The target is a RelE/ParE family toxin from a type II toxin-antitoxin system of Maricaulis, and its sequence is: MKVVRLSSFDRNARKAGVTEGLVADLARRLVEDPTVGDVIKGTGGVRKIRFALPGRGRSGGGRAIYLALVVEETIFLILAYKKASQEDLTAEQKKRIRALVEELKR
The binder is an antibody Fv with a heavy and a light variable domain, and it starts as: VH: DVQLQESGPGLVKPSQSLSLTCTVTGYSITSGYYWNWIRQFPGNELEWMGYINYEGDIDYNPSLKSRISITRDTSKNQFFLQLNPVTTEDTATYYCARTLEFIAGLEYWGQGTLVTVSA VL: DIKMTQSPSLMSASPGEKVTMTCSASSSVNPVYWYQQKPRSSPKPWIYLTNRLASGVPARFSGSGSGTSYSLTISSMEAEDAATYYCQQYSNGVITFGAGTKLEIK

Predicted starting complex, target first:
Amino acid sequence: MKVVRLSSFDRNARKAGVTEGLVADLARRLVEDPTVGDVIKGTGGVRKIRFALPGRGRSGGGRAIYLALVVEETIFLILAYKKASQEDLTAEQKKRIRALVEELKR
Amino acid sequence: DVQLQESGPGLVKPSQSLSLTCTVTGYSITSGYYWNWIRQFPGNELEWMGYINYEGDIDYNPSLKSRISITRDTSKNQFFLQLNPVTTEDTATYYCARTLEFIAGLEYWGQGTLVTVSA
Amino acid sequence: DIKMTQSPSLMSASPGEKVTMTCSASSSVNPVYWYQQKPRSSPKPWIYLTNRLASGVPARFSGSGSGTSYSLTISSMEAEDAATYYCQQYSNGVITFGAGTKLEIK
């Protein structure tokens, strides 16, 4: 399995405080089980994976949401964000993600 | 059709401020994507300068961080570059360009505008 | 900062020849993007996500590579392919370009 980090993932991971260690853990988990997380309806197979963030000054941190797509031997990491800072994807966001998915599957 | 067009003074004196405008037509700069400034030196080397995205978030090339400002006017669908102060080493063709929301490819480039920094 | 080194800086090819140019990164990058630029014109997107052709790019072009080593290949040189080609990467919030390979027709 090959992991490809899209620039949107890297940008959003930096903003969300997601460390390289957390990304490595996510990638390892997806390599072991590509069916982790829930498929997001209308995206052409993008999976939503929840991960705990390390705490800051108190026990427990927030939750990170990762969006990933598996195509054959490749795992694409699409987005990362804090659960508290973003709600469910809008119809417009799903449309843009679906267009990306169709491109990645070519 | 999405189009980007650079505008601004072609001649700037050393130690002054370089100010450029990118006017975008065919797409709202608040609807998506990342809106970039790139420059090309007389020896043809390309340098990415920074972006402002559809949410107003900014990121700069660390090499320019002390001198660069990127801003926007969403009512005019424009974004701006300010580089202050400039030296003759800032003589270049300046481009604005759009990267996709999910990938870092620069898809639509303006025609470019030459800025000469000369006493 | 990741340095992108293109080789050769200048090359020539006759019509019909296979052309390969390389882009090396100082540390691992993925993916890489390529641009074609002709005199007095802005760069044009040519190859994205390492190996996918931008719209309107002839099928004789291909991209490949991983890690620190990437290439652009033209299977059969045509006169219109004479241009300068730039590679590009994105990592840690920074876009960097190679210095370009100038390709001339013999």

Look at the site first. Two helices of the target, one around Ser7 to Arg14 and one around Arg96 to Leu104, lie beside strands that carry Lys2 to Arg5, Phe76 and Ile78. The surface mixes positive charge (Arg11, Arg14, Arg96), an apolar patch (Ile78, Ile97, Leu100) and one acid, Glu103. The starting heavy chain lays Phe102 on the apolar patch and points acids at the basic residues, while light Tyr48 and Arg52 hold the end of the second helix. Residues are numbered sequentially along each chain. Every structure here is modelled, and whether a mutation strengthens, weakens or preserves binding is likewise judged by computation, not by experiment. The baseline is the best design so far, and each mutant is compared with it.

I'm planning to introduce heavy I103S, in the third heavy loop. What happens to binding?

Prediction: binding decreases, by a large margin, and the baseline stays. Ile103 only grazes the target's Leu6 and Ser7, and the mutant has no reliable modelled pose to show what Ser103 does. Perhaps the small, polar Ser is a poor substitute for an apolar side chain beside Leu6.

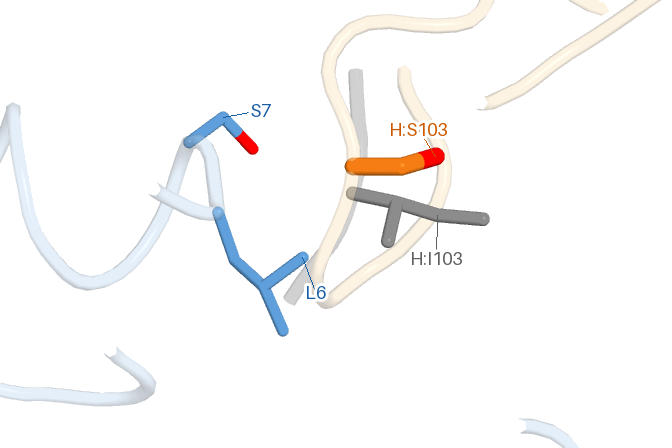
Heavy I103S near the target's Leu6 and Ser7, with the old side chain gray, the new one orange and the target blue. In every panel, a dashed line is a polar contact in that particular model; the text counts only contacts that most of the models share.

Gain, loss or no change from heavy F102Y together with light L49R, the latter in the second light loop?

Prediction: loss, and a large one, so neither mutation is kept. Phe102 covers Ser8, Ile78, Arg96, Ile97 and Leu100, and its backbone hydrogen-bonds to Ser7 and Ser8. Leu49 lightly touches Leu6 and Leu104. The mutant's pose is too uncertain to read new contacts. Arg49 may suit those two leucines badly, being charged, but the pair doesn't show which mutation does the harm.

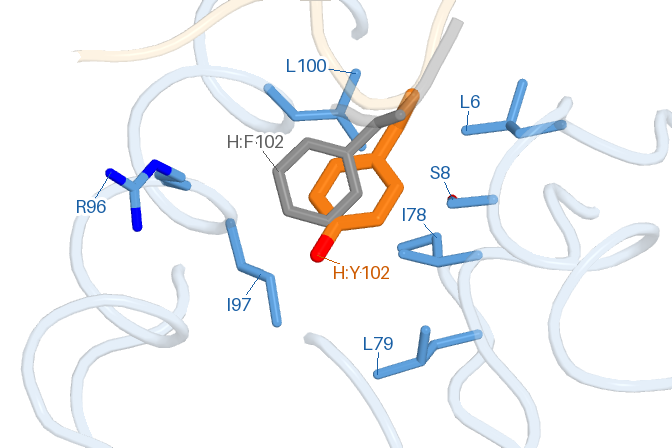
Heavy F102Y among the target's Ser8, Ile78, Arg96, Ile97 and Leu100.

Could you please describe how the light L49Y mutant fares against the target compared with the baseline?

Prediction: it fares far worse, and Leu49 remains. This mutation stands alone, so the drop belongs to position 49. Leu49 makes only slight contact with Leu6 and Leu104, and no trustworthy pose shows where Tyr49 goes. A plausible reason is that Tyr is larger and more polar than Leu, and fits less well beside those leucines.

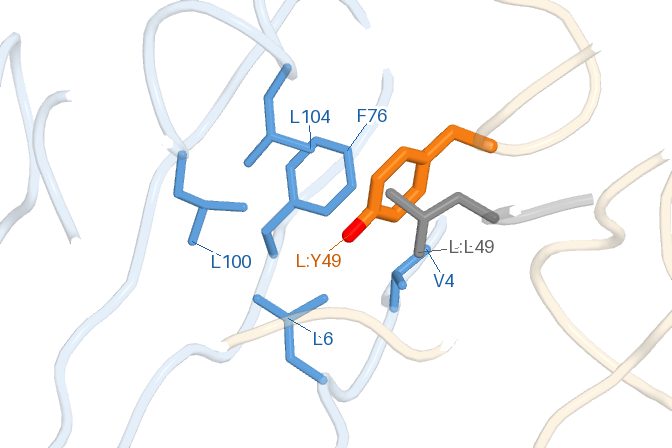
Light L49Y near the target's Leu6, Leu100 and Leu104.

Is the mutant with heavy D57Q and light Y90K a stronger or weaker binder than the baseline?

Prediction: neither, it is about on par, and the baseline is unchanged. Asp57, in the second heavy loop, gives up its salt bridge with Lys15, and Gln57 instead hydrogen-bonds to Arg11 and packs against it. In the third light loop, Tyr90 rests on Ser7 and Arg11, whereas Lys90 hydrogen-bonds to Ser7. The whole pose shifts: heavy Tyr51 gains a hydrogen bond to Arg11, but Asp59 loses its salt bridge with Arg14. The new polar contacts may roughly pay for the lost ones.

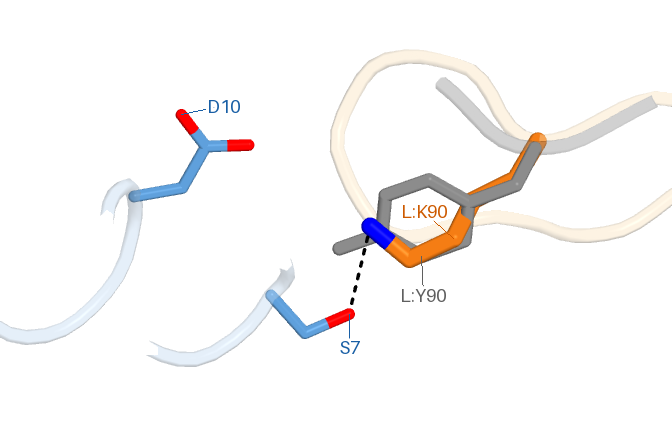
Light Y90K near the target's Ser7 and Asp10, with the old binder laid onto the new pose.

Where does the mutant with heavy D57E and heavy T99R land relative to the baseline?

Prediction: below it, so both mutations are dropped. Asp57 starts with its salt bridge to Lys15, and Thr99, in the third heavy loop, just brushes Arg11. The new contacts can't be read with confidence. D57E keeps the negative charge, while T99R sets a positive charge near the target's own Arg11, where repulsion is a possible cost. The two are not tested apart.

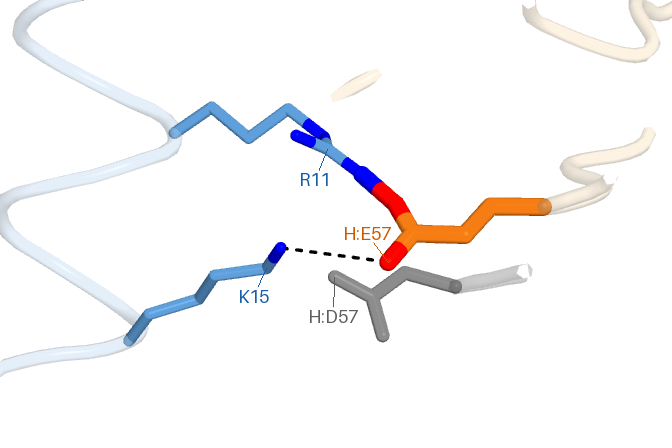
Heavy D57E near the target's Arg11 and Lys15.

What's the binding verdict on heavy F102G with light N92S?

Prediction: unfavorable, with weaker binding, and the baseline holds. Phe102 is the broad apolar contact described above, and light Asn92, in the third light loop, slightly touches Arg14. The modelled pose is not dependable enough to list what replaces them. Gly has no side chain with which to cover the apolar patch, which may contribute, though N92S comes along with it.

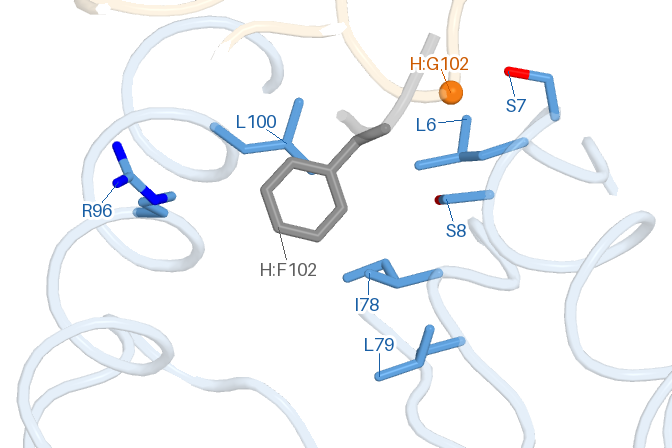
Heavy F102G among the target's Ser8, Ile78, Arg96 and Leu100.

I'm planning to introduce light N30E and light Y90F. What happens to binding?

Prediction: binding increases, and this mutant becomes the new baseline. Asn30, in the first light loop, barely reaches Val3, Val4 and Arg5, whereas Glu30 forms a salt bridge with Lys2. Phe90 keeps Tyr90's packing on Ser7 and Arg11 and adds Asp10. The backbone of light Asn92 also gains a hydrogen bond to Asp10, while heavy Asp59 loses its salt bridge with Arg14. Opposite charges meeting at Lys2 offer a likely reason, but the two mutations share the credit.

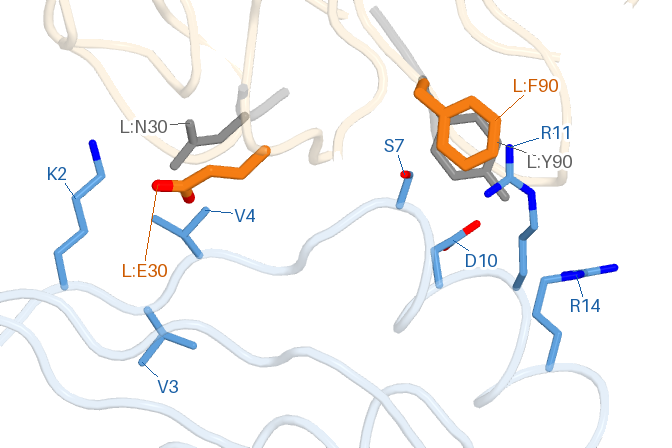
Light N30E and Y90F near the target's Lys2, Ser7, Asp10 and Arg11.

Gain, loss or no change from heavy G32Q and light I95A?

Prediction: gain, and both mutations are carried forward. Gly32, in the first heavy loop, has no lasting contact with the target, and Gln32 packs against Arg96. In the third light loop, neither Ile95 nor Ala95 holds a steady contact. The longer side chain at 32 plausibly helps by reaching Arg96, but without a single mutant the contribution of I95A stays open.

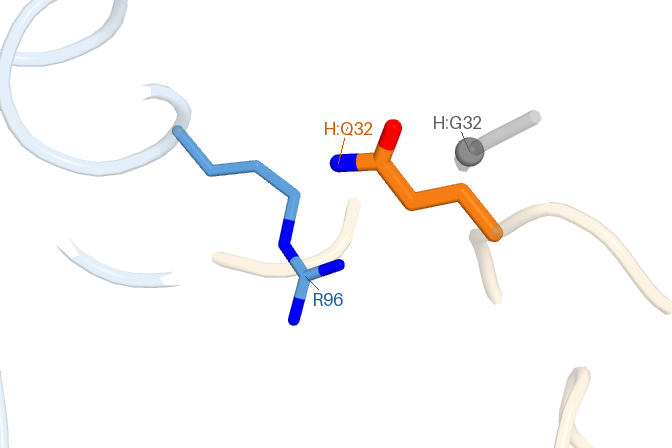
Heavy G32Q near the target's Arg96.

Could you please describe how the heavy Y34W mutant fares against the target compared with the baseline?

Prediction: it fares far worse, and Tyr34 stays. Tyr34, in the first heavy loop, packs on Arg11. Trp34 packs on Ser7, Ser8 and Arg11, and heavy Tyr51, Asp57 and Asp59 all gain polar or charged contacts with Arg11. Only light Phe90's packing on Arg11 goes missing. So the contact picture looks richer and doesn't explain the drop. The extra bulk of Trp may carry a cost that these contacts don't reveal.

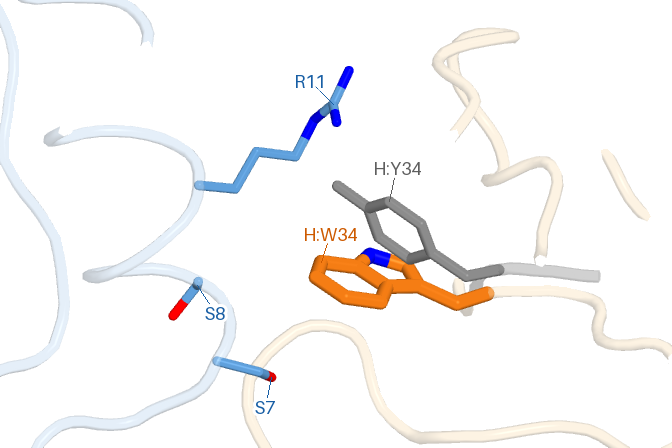
Heavy Y34W near the target's Ser7, Ser8 and Arg11.

Is the mutant with heavy D59T and heavy A104S a stronger or weaker binder than the baseline?

Prediction: much weaker, and the baseline doesn't move. Asp59, in the second heavy loop, is only lightly in touch with Arg14 at this stage, and Thr59 has no steady contact. Ala104, in the third heavy loop, hydrogen-bonds to Ser7 through its backbone, and Ser104 loses that bond. Heavy Ile103 also leaves Leu100, and light Asn92 loses its backbone bond to Asp10. Removing a negative charge near Arg14 may hurt, but the pair can't be split.

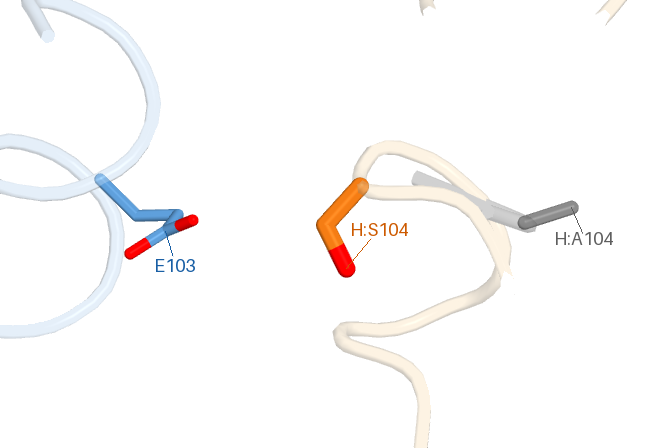
Heavy A104S near the target's Glu103, with the old binder laid onto the new pose.

Where does the mutant with heavy Y34L and heavy F102Y land relative to the baseline?

Prediction: below it, so Tyr34 and Phe102 remain. Tyr34's packing on Arg11 gives way to a faint touch of Leu34 on Ser7. Phe102 leaves its apolar patch, and Tyr102 packs on Leu6 and Ser7 in a shifted pose. Heavy Gln32 gains a hydrogen bond to the backbone of Arg96, yet Glu101 loses its salt bridge with that residue. The lost charge pairing and apolar cover may outweigh the gains, with the blame shared between the two mutations.

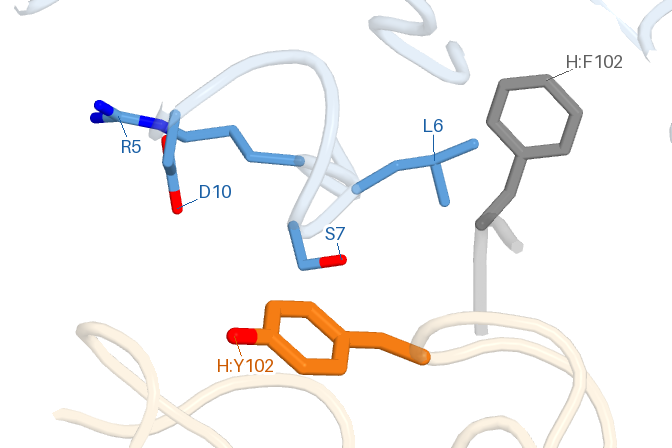
Heavy F102Y near the target's Leu6 and Ser7, with the old binder laid onto the new pose.

What's the binding verdict on heavy Y34R with light F90L?

Prediction: unfavorable, with much weaker binding, and neither mutation is adopted. Tyr34 packs on Arg11, and Phe90 on Ser7, Asp10 and Arg11. What Arg34 and Leu90 do instead is unclear, because the pose is not reliable. Arg34 would bring positive charge toward Arg11, a plausible source of repulsion, but F90L changes at the same time.

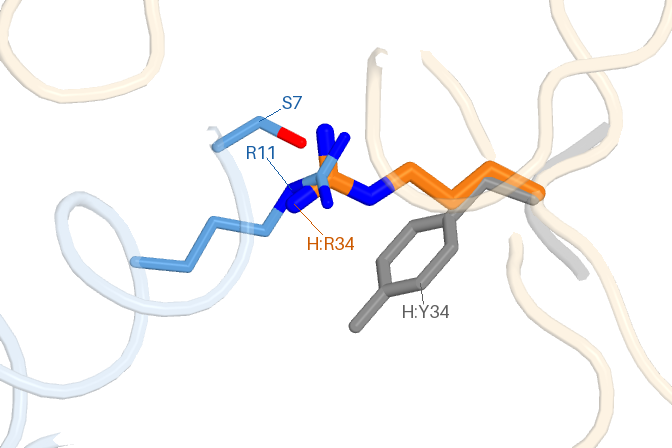
Heavy Y34R near the target's Ser7 and Arg11, with the mutant laid onto the earlier design's pose.

I'm planning to introduce heavy Y34S and light F90Y. What happens to binding?

Prediction: binding decreases, and the baseline is kept. Ser34 finds no steady contact where Tyr34 packs on Arg11, and Tyr90 holds only Ser7 where Phe90 also covers Asp10 and Arg11. Heavy Phe102 gains a backbone hydrogen bond to Ser8, but Ile103 lets go of Leu100, and Asn92 of Asp10. Ser is probably too small to replace Tyr's packing, though the share due to F90Y is unknown.

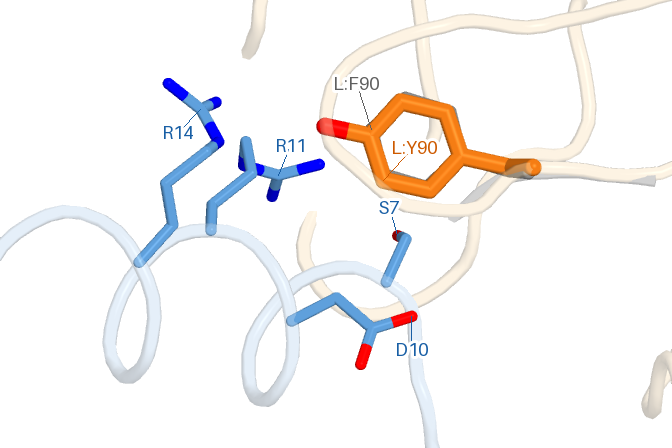
Light F90Y near the target's Ser7, Asp10 and Arg11.

Gain, loss or no change from heavy F102T alone?

Prediction: no change to speak of, and the baseline keeps Phe102. That is instructive, because Thr102 merely skims Arg5, Leu6 and Ser7 where Phe102 covers the apolar patch. The pose shifts: Gln32 hydrogen-bonds to the backbone of Arg96, Thr30 reaches Arg96 through its own backbone, and Tyr34 hydrogen-bonds to Ser7. Against that, Glu101 loses its salt bridge with Arg96, and Tyr34 its packing on Arg11. The new contacts may offset the lost ones.

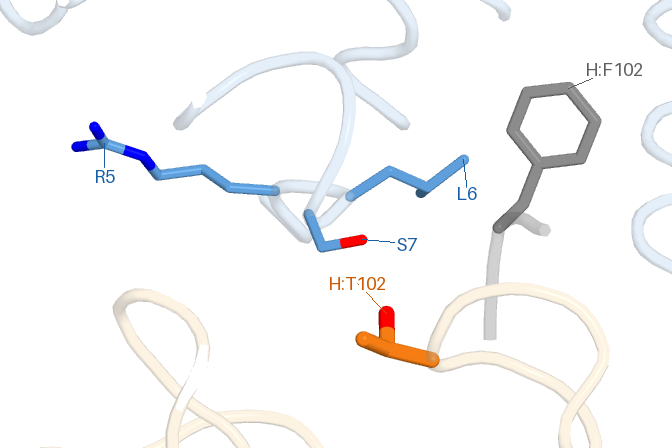
Heavy F102T near the target's Arg5, Leu6 and Ser7, with the old binder laid onto the new pose.

Could you please describe how the heavy L100R mutant fares against the target compared with the baseline?

Prediction: it fares better, and becomes the new baseline. Leu100, in the third heavy loop, hardly meets Arg11, whereas Arg100 forms a salt bridge with Glu103. Opposite charges pairing up is the likely reason, and since the mutation stands alone, the gain is its own.

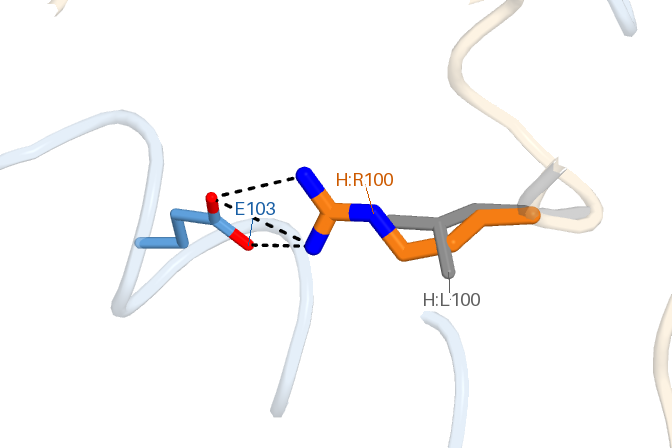
Heavy L100R near the target's Glu103.

That last mutant is the best design overall, predicted to bind far better than the start. It carries heavy G32Q and L100R with light N30E, Y90F and I95A, and its sequence is: VH: DVQLQESGPGLVKPSQSLSLTCTVTGYSITSQYYWNWIRQFPGNELEWMGYINYEGDIDYNPSLKSRISITRDTSKNQFFLQLNPVTTEDTATYYCARTREFIAGLEYWGQGTLVTVSA VL: DIKMTQSPSLMSASPGEKVTMTCSASSSVEPVYWYQQKPRSSPKPWIYLTNRLASGVPARFSGSGSGTSYSLTISSMEAEDAATYYCQQFSNGVATFGAGTKLEIK

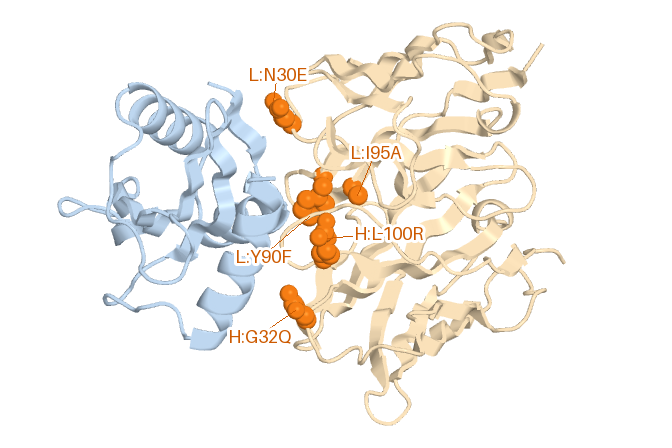
The whole modelled complex, with the target pale blue, the binder pale orange and the side chains that differ from the start as orange spheres.

So what does this target want from a binder? The predictions favor matching its charges. Heavy Arg100 facing Glu103 is the clearest case, tested by itself. Light Glu30 facing Lys2 and heavy Gln32 against Arg96 fit the same surface, though each arrives with a partner mutation. Heavy Glu101 and Asp59 pair with Arg96 and Arg14 in the final model. Glu101 is never varied, and Asp59 only alongside Ala104, so keeping both acids is the cautious choice.

Packing matters too. Heavy 34 favors Tyr: Trp alone does far worse, and Leu, Arg and Ser all sit in losing pairs. Heavy 103 wants an apolar side chain such as Ile, and light 49 favors Leu over the larger Tyr. Light Phe90 belongs to a winning pair, but its own share is unproven. Heavy Phe102 covers the apolar patch, yet Thr there comes out even, so Phe looks useful rather than essential.

What to avoid, on these predictions, is Ser at heavy 103, Tyr at light 49 and Trp at heavy 34. Extra positive charge near Arg11 is also suspect, though it is seen only in pairs. And a longer list of contacts is no guarantee of stronger predicted binding, as Y34W shows.